Side-chain requirements for a nanobody directed at the MqsA antitoxin

The site considered here, on a bacterial MqsA family antitoxin of a type II toxin-antitoxin system, poses a mixed chemical problem. Carboxylates and backbone groups lie beside hydrophobic side chains, so a binder must cover nonpolar surface while replacing the hydrogen bonds that its polar neighbours would otherwise make with water. All structures and binding outcomes below are computed, and none has been measured.

Target sequence: MKCPLCGKGTLVPEVREETCEYLGKSINIQMPGKYCSSCGDGIFSTSETEYYLETVKAFRAQVDSEPLPPAAIRKVRKRLKLTQKRAGEIFGGGIRAFSQYERGITRPGKAADTLLRLLDRHPELLKEVAN

Starting nanobody sequence: EVQLVESGGGLVQPGGSLRLSCAASGRSVSDYTSGWYRQAPGKGRELVAGILKSGNRTGYADSVKGRFTISRDNAKNTLYLQMNSLRPEDTAVYYCAFYQGSIAFSREALYDYWGQGTLVTVSS

Co-folded model of the target and the binder:
């Protein structure tokens, strides 16, 4: 069947392996579909699309249910352009808290962990929680 | 997470040209399959052009083939859409969109990250 997007290639049934990354974790997904021999675009049934999306959603939910690892805490703080001292003032725990979190000595409480994740997704909201 | 900001929209006469930019921050554009989508008033959002993560495979909607070119500049971390020979039917809000897989660029449901949109008006 001729590719509906590019009009040049043929749709070929195959299974492609995809790697999905999230917060330093990864999963491999075996993705069946019809793929264009020329432009590489994939065509999927409704059930194939739902399989992919639900697999990615479940993977991300599993990663989100775990505490942020020390390396991820450091990356989030740096993306927000905060010093360890300033992060401790904003997220609580005091001026030494982020040094301990990032060395794996202590873990942030649930509220601080949740706020870190929220601000990583929506860094513009930092101005609403910072003094 | 990657943040996307479009720019370059505006009012242009039929036959004119515009270059849209989608500046990415937080992650490299080369980590993503990318696409430009557009939505005209009262219509659904449709693919305009896509480029797979590898950067060597692109696709275009029939309505824009030969007129529009998708590209990216890894050094500037920016996705582009060069739009030439513009027509009134190209009037729409244009969005850039990114996702980390490489299985398709034409499947809107796969895209996780979207820009705010930039309006392109082609006056008759």
């Amino acid at each position: 069947m001729k590719c509906p997007l590019c009009g040049k290639g043929t749709l070929v049934p195959e299974v492609r392996e995809e790697t999905c990354e999230y917060l330093g974790k990864s999963i491999n997904i075996q993705m069946p579909g019809k793929y264009c021999s020329s432009c590489g675009d994939g065509i999927f049934s409704t059930s194939e699309t739902e399989y992919y999306l639900e697999t990615v959603k479940a993977f991300r939910a599993q990663v989100d249910s775990e505490p942020l690892p020390p390396a991820a805490i450091r990356k989030v703080r740096k993306r927000l352009k905060l010093t360890q001292k300033r992060a401790g003032e904003i997220f609580g725990g005091g001026i030494r808290a982020f040094s301990q979190y990032e060395r794996g000595i202590t873990r942030p409480g649930k509220a601080a962990d949740t706020l870190l994740r929220l601000l990583d997704r929506h860094p513009e909201l930092l101005k609403e929680v910072a003094n | 997470e990657v943040q996307l900001v479009e720019s370059g929209g505006g009012l242009v006469q039929p036959g004119g040209s515009l270059r849209l930019s989608c500046a990415a921050s937080g992650r490299s554009v080369s980590d993503y399959t990318s696409g430009w989508y557009r939505q005209a008033p009262g219509k659904g959002r449709e693919l305009v052009a896509g480029i797979l993560k590898s950067g060597n495979r692109t696709g275009y909607a029939d309505s824009v083939k030969g007129r529009f070119t998708i590209s990216r500049d890894n050094a500037k971390n920016t996705l582009y859409l060069q739009m030439n020979s513009l027509r009134p039917e190209d009037t729409a809000v244009y969005y850039c969109a990114f996702y980390q897989g490489s299985i398709a660029f034409s499947r809107e449901a796969l895209y996780d990250y979207w820009g705010q949109g930039t309006l392109v008006t082609v006056s008759s």

Residues are numbered sequentially along each chain, without an antibody numbering scheme. The nanobody initially engages mainly through CDR3, while CDR2 and the framework meet the target's loops around L5 and C39. Each mutant is built from, and compared with, the best design so far, called the working design.

1. G59→D/S102→D is predicted to be strongly affinity-reducing. In the working design, G59 of CDR2 grazes target L5, and S102 of CDR3 hydrogen-bonds to target E18 through both backbone and side chain. Aspartate at 102 would set one carboxylate against another, a plausible cost, but the mutant has no reliable pose and the changes cannot be separated.

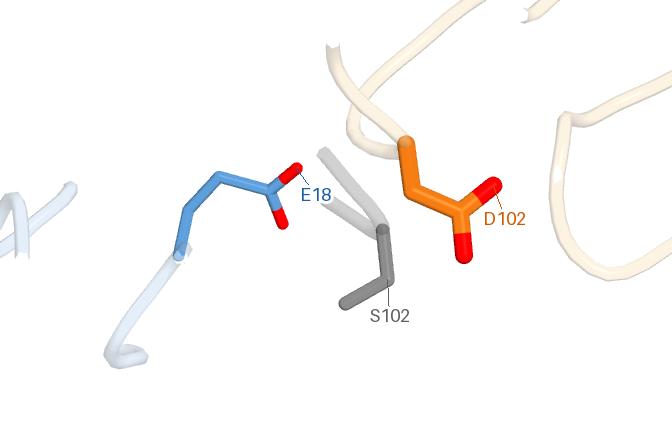
S102→D beside target E18, with the old side chain gray, the new one orange and target residues blue, as in all close-ups. These views use one predicted model apiece and draw its polar contacts as dashes; the text goes by what most predictions agree on, which may be fewer bonds.

2. For predicted binding, L52→I is inconsequential. The CDR2 leucine rests against target G40, whereas isoleucine holds no consistent contact; elsewhere, nanobody A104 gains packing against target F44. The G40 contact appears dispensable, and the working design is unchanged.

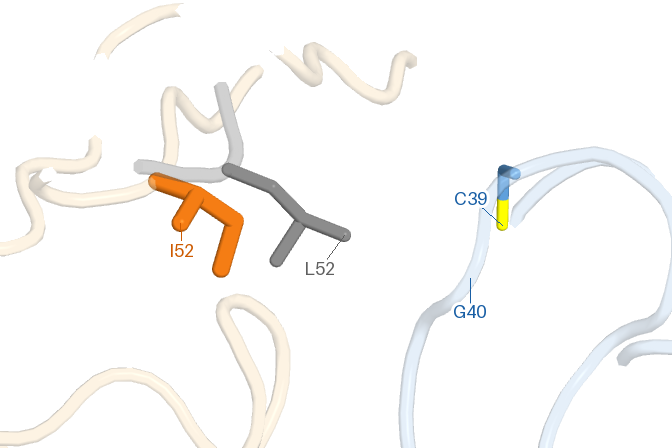
L52→I with target C39 and G40.

3. The modelled consequence of S102→G/I103→V/S106→F for complex formation is a large loss. These CDR3 changes remove the hydroxyls that bond to target E18 and D41 and shorten an isoleucine lying against target E18, M31, F44 and Y52. No dependable pose emerges, and any of the changes could be responsible.

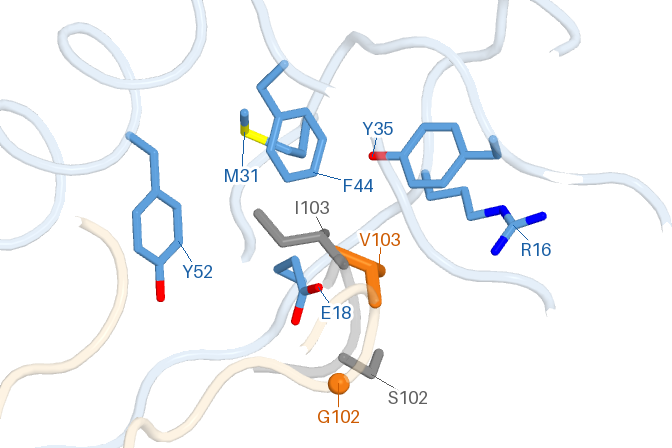
I103→V and S102→G among target E18, M31, F44 and Y52.

4. In silico, R107→Y looks like a downgrade. The CDR3 arginine lies against target F44; tyrosine keeps that contact, adds packing on T49, and hydrogen-bonds to T49 and the F44 backbone. However, nanobody I103 loses its backbone bond to target G42, and F105 its contact with target C39. Accommodating the ring may disturb the loop more than the new contacts repay.

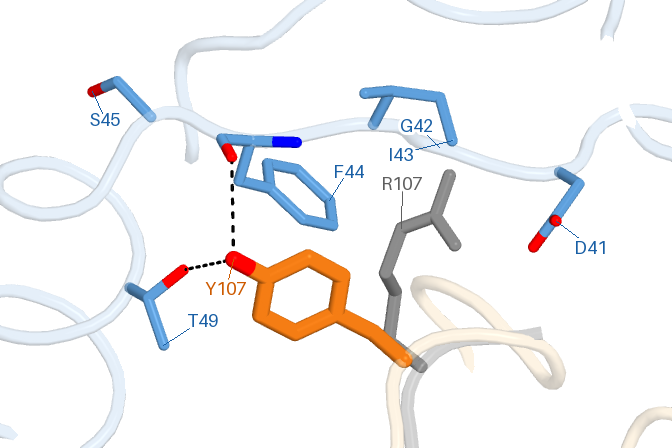
R107→Y with target G42, F44 and T49.

5. A104→Y/S106→T/R107→D is computed to reduce affinity sharply, and yields no trustworthy pose. Nanobody A104 originally sits against target G42, S106 bonds to target D41, and R107 touches target F44. A large ring at 104 could crowd the strand, and aspartate brings negative charge near D41, but neither explanation is tested alone.

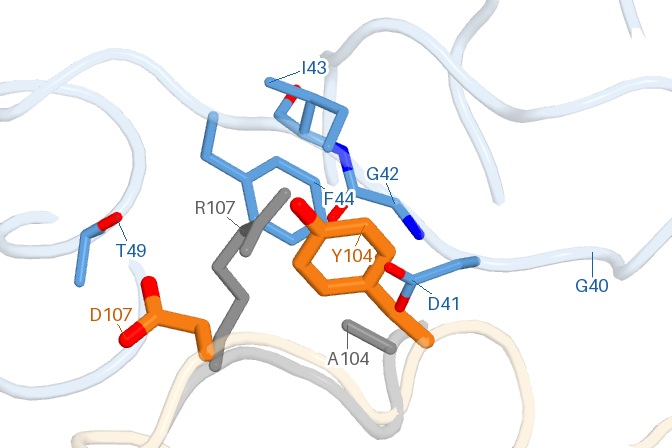
A104→Y and R107→D near target D41, G42 and F44, with the mutant laid onto the earlier design's pose.

6. S28→T/Y99→L is expected to harm binding. S28 in CDR1 has no persistent target contact, and Y99 in CDR3 only brushes target Y52. The mutant cannot be placed with confidence, and such sparse original contacts do not explain the decline.

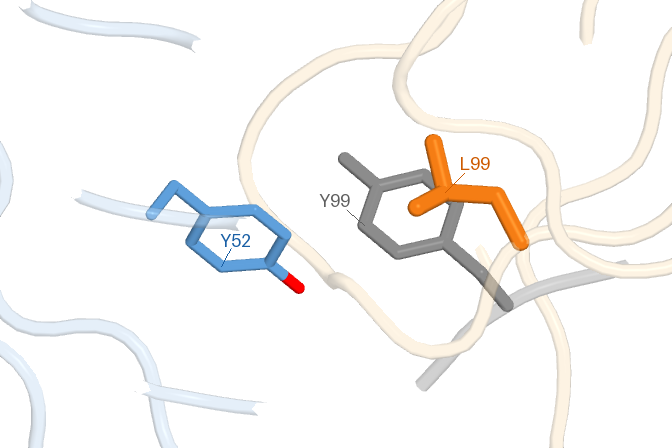
Y99→L beside target Y52.

7. For complex formation, L110→F brings a predicted gain. The CDR3 leucine contacts only target Y52, while phenylalanine reaches F44, T49, Y52 and L53. The broader ring probably covers this largely hydrophobic, helical patch more completely. Nanobody Y60 also gains a backbone bond with target L5, and R107 a hydrogen bond to target T49. This mutant becomes the working design.

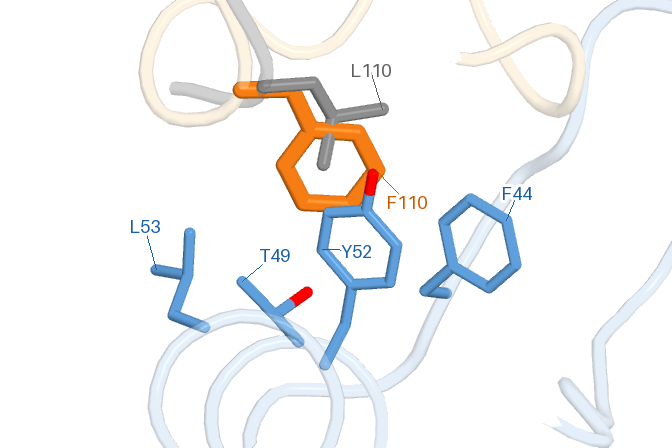
L110→F with target F44, T49, Y52 and L53.

8. Assessed computationally, Q100→Y/S106→D/F110→M looks like a major downgrade. The pose shifts, and although tyrosine packs against target T19 and E21, where the CDR3 glutamine only skimmed E21, the other positions retreat. Aspartate loses the serine's bonds to target D41, and methionine retains only Y52 of the patch covered by phenylalanine. Both losses plausibly contribute.

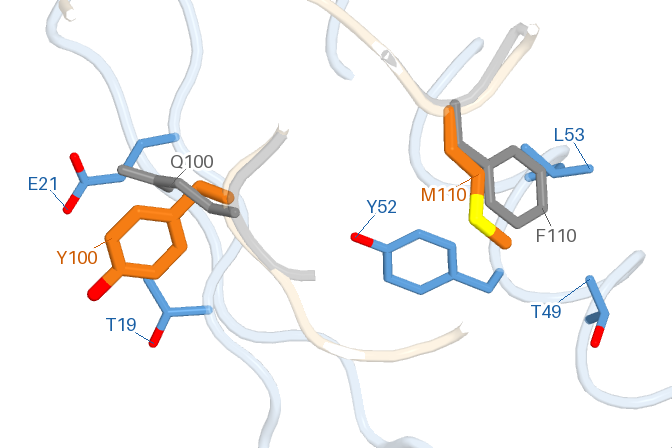
F110→M and Q100→Y with target T19, E21 and Y52, the old binder laid onto the new pose.

9. Y99→L/R107→N/F110→I is classed by the prediction as strongly affinity-reducing. Leucine gives up light contacts with target E18 and Y52, asparagine trades the arginine's T49 bond for bonds to the G42 and F44 backbone, and isoleucine keeps F44, Y52 and L53 but misses T49. Nanobody L52, R57 and Y60 also lose contacts, suggesting a wider disturbance that cannot be assigned to one change.

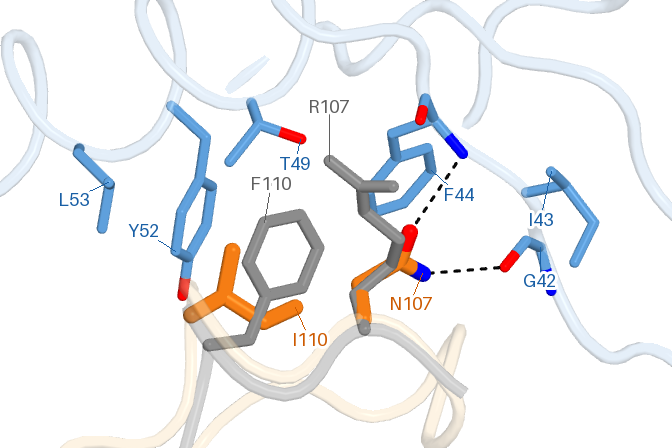
F110→I and R107→N with target G42, F44, T49, Y52 and L53.

10. For modelled binding, R27→W/G59→I is of little consequence. Tryptophan removes a CDR1 positive charge near target R79 without making a lasting contact, and isoleucine packs against target L5 and C39, where glycine only grazed L5. Gains may be offset by losses, including the backbone bond between nanobody Y60 and target L5. Neither change is kept.

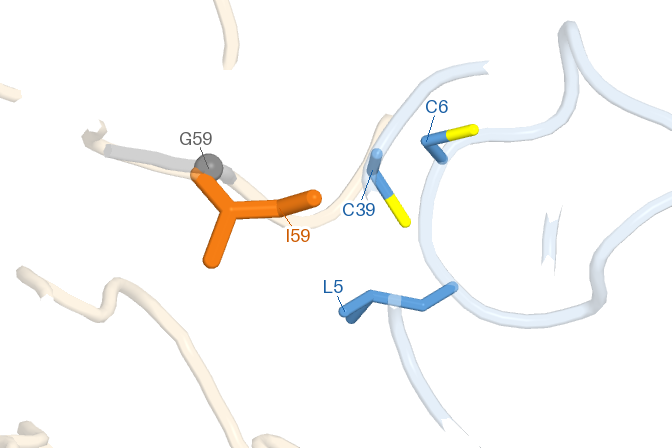
G59→I with target L5, C6 and C39, the old binder laid onto the new pose.

11. F105→N produces a large predicted loss in complex formation, with no credible pose. The CDR3 phenylalanine lies against target L5, C39 and D41, and its backbone bonds to D41. Asparagine could in principle retain the backbone bond, so the likelier cause is the removal of a broad nonpolar surface.

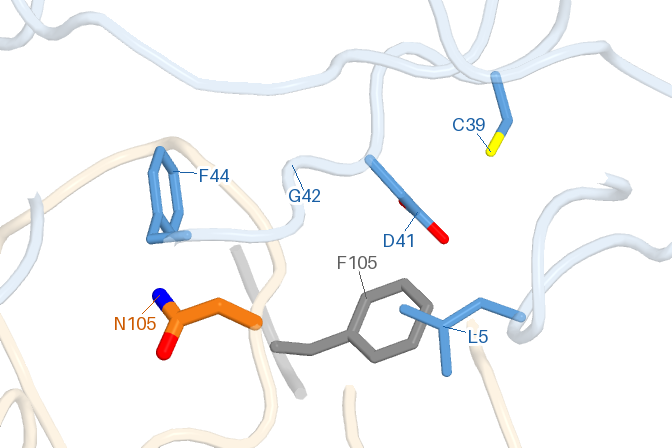
F105→N with target L5, C39 and D41.

12. In the calculation, G59→Y/I103→V/F105→H looks like a severe downgrade, and its pose is uncertain. It adds bulk beside target L5, trims the isoleucine contacting target M31, Y35 and F44, and puts a smaller, more polar ring against L5 and C39. The result is consistent with a need for nonpolar surface at 105, although the accompanying changes may matter as much.

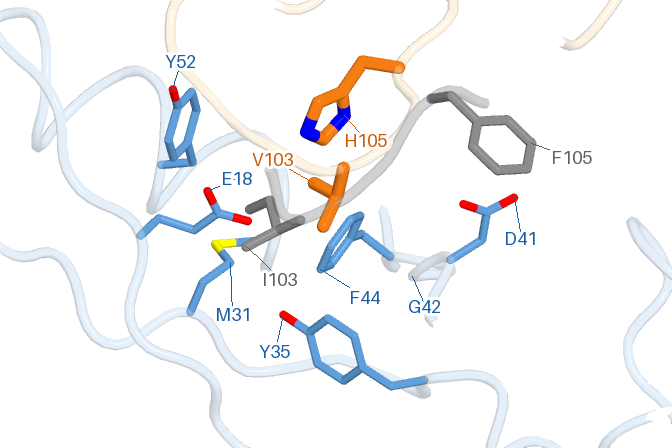
I103→V and F105→H with target M31, Y35, D41 and F44.

13. Y99→W/F105→Y is predicted to be affinity-enhancing. Where tyrosine 99 only brushed target E18 and Y52, tryptophan packs against both and hydrogen-bonds to Y52. Tyrosine 105 reproduces the phenylalanine's contacts. Nanobody Q100 also engages target C20 and E21, while I103 leaves target Y52. The new contacts point toward the larger indole, though its effect is not isolated. Both changes enter the working design.

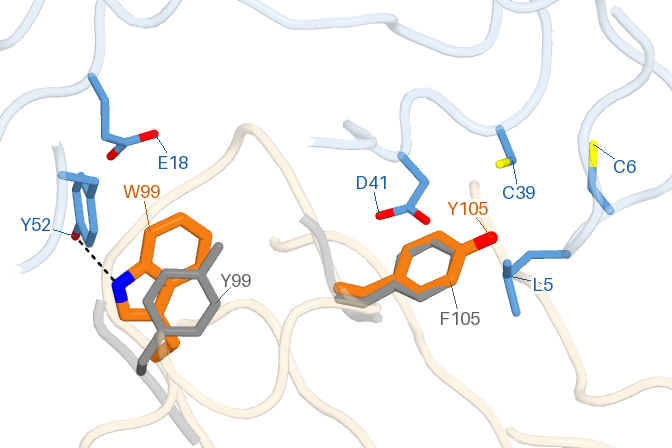
F105→Y and Y99→W with target L5, E18, C39, D41 and Y52.

14. For binding to the target, A104→S/Y105→F/R107→S is predicted to be beneficial. Serine 104 preserves the alanine's packing on target G42 and F44 and adds hydrogen bonds to D41 and the G42 backbone. Restored phenylalanine keeps the same partners, and serine 107 gives up target T49, only skimming G42 and F44. A small hydroxyl seems suited to this polar strand, but credit belongs to the set, which is carried forward.

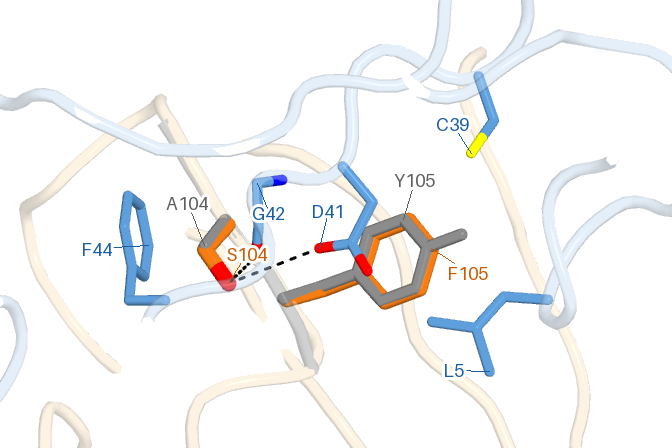
Y105→F and A104→S with target L5, C39, D41, G42 and F44, the old binder laid onto the new pose.

15. The computed effect of S106→D on complex formation is a loss. Serine bonds to target D41 through both backbone and hydroxyl. Aspartate keeps the backbone bond and packs against target L5 and D41, but replaces a hydrogen-bond donor with negative charge next to the D41 carboxylate. The missing bond and the repulsion probably explain the decline.

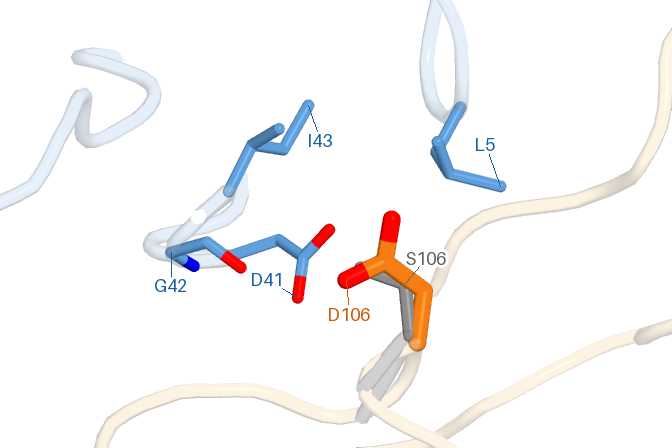
S106→D with target L5 and D41.

16. Modelled in the complex, I103→N/D112→H looks like a substantial downgrade. Asparagine keeps the backbone bonds to target E18 and G42 and adds hydrogen bonds to R16, E18 and the E17 backbone, but abandons M31 and F44. Histidine, also in CDR3, reduces a salt bridge with target R60 to hydrogen bonding and packing. The added polar contacts apparently fail to compensate, though the cost cannot be divided between the changes.

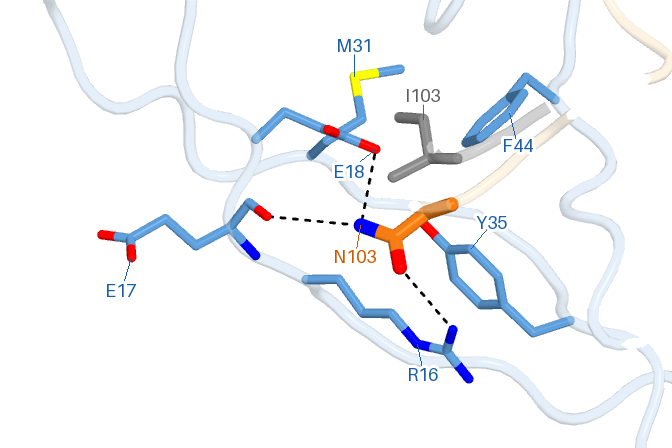
I103→N with target R16, E17, E18, M31 and F44.

The best design overall is mutant 14, which differs from the start by Y99→W/A104→S/R107→S/L110→F. Its predicted binding is far better than that of the starting nanobody, and its interface is modelled with confidence.

Final nanobody sequence: EVQLVESGGGLVQPGGSLRLSCAASGRSVSDYTSGWYRQAPGKGRELVAGILKSGNRTGYADSVKGRFTISRDNAKNTLYLQMNSLRPEDTAVYYCAFWQGSISFSSEAFYDYWGQGTLVTVSS

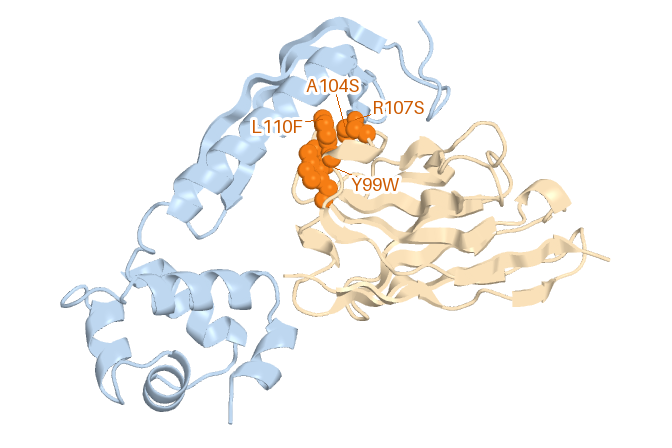
The whole final complex, with the target pale blue, the binder pale orange and side chains that differ from the start as orange spheres.

The predictions favor a CDR3 that combines hydrophobic anchors with small hydrogen-bond donors. Single changes support phenylalanine at 110 over target F44, T49, Y52 and L53, an aromatic ring at 105 against target L5 and C39 (phenylalanine or tyrosine), and serine at 106 facing target D41. Combined changes suggest, less firmly, tryptophan at 99 against target E18 and Y52, isoleucine at 103 against M31 and F44, serines at 102 and 104 for E18 and D41, and aspartate at 112 opposite R60. Serine suffices at 107, and the modelled interface tolerates the substitutions seen in mutants 2 and 10 without benefiting from them.

The same predictions argue against carboxylates facing target E18 or D41, smaller or more polar replacements for the hydrophobic anchors, and tyrosine at 107. They give little reason to add contacts at the expense of the loop's backbone bonds to the target strand around D41 and G42.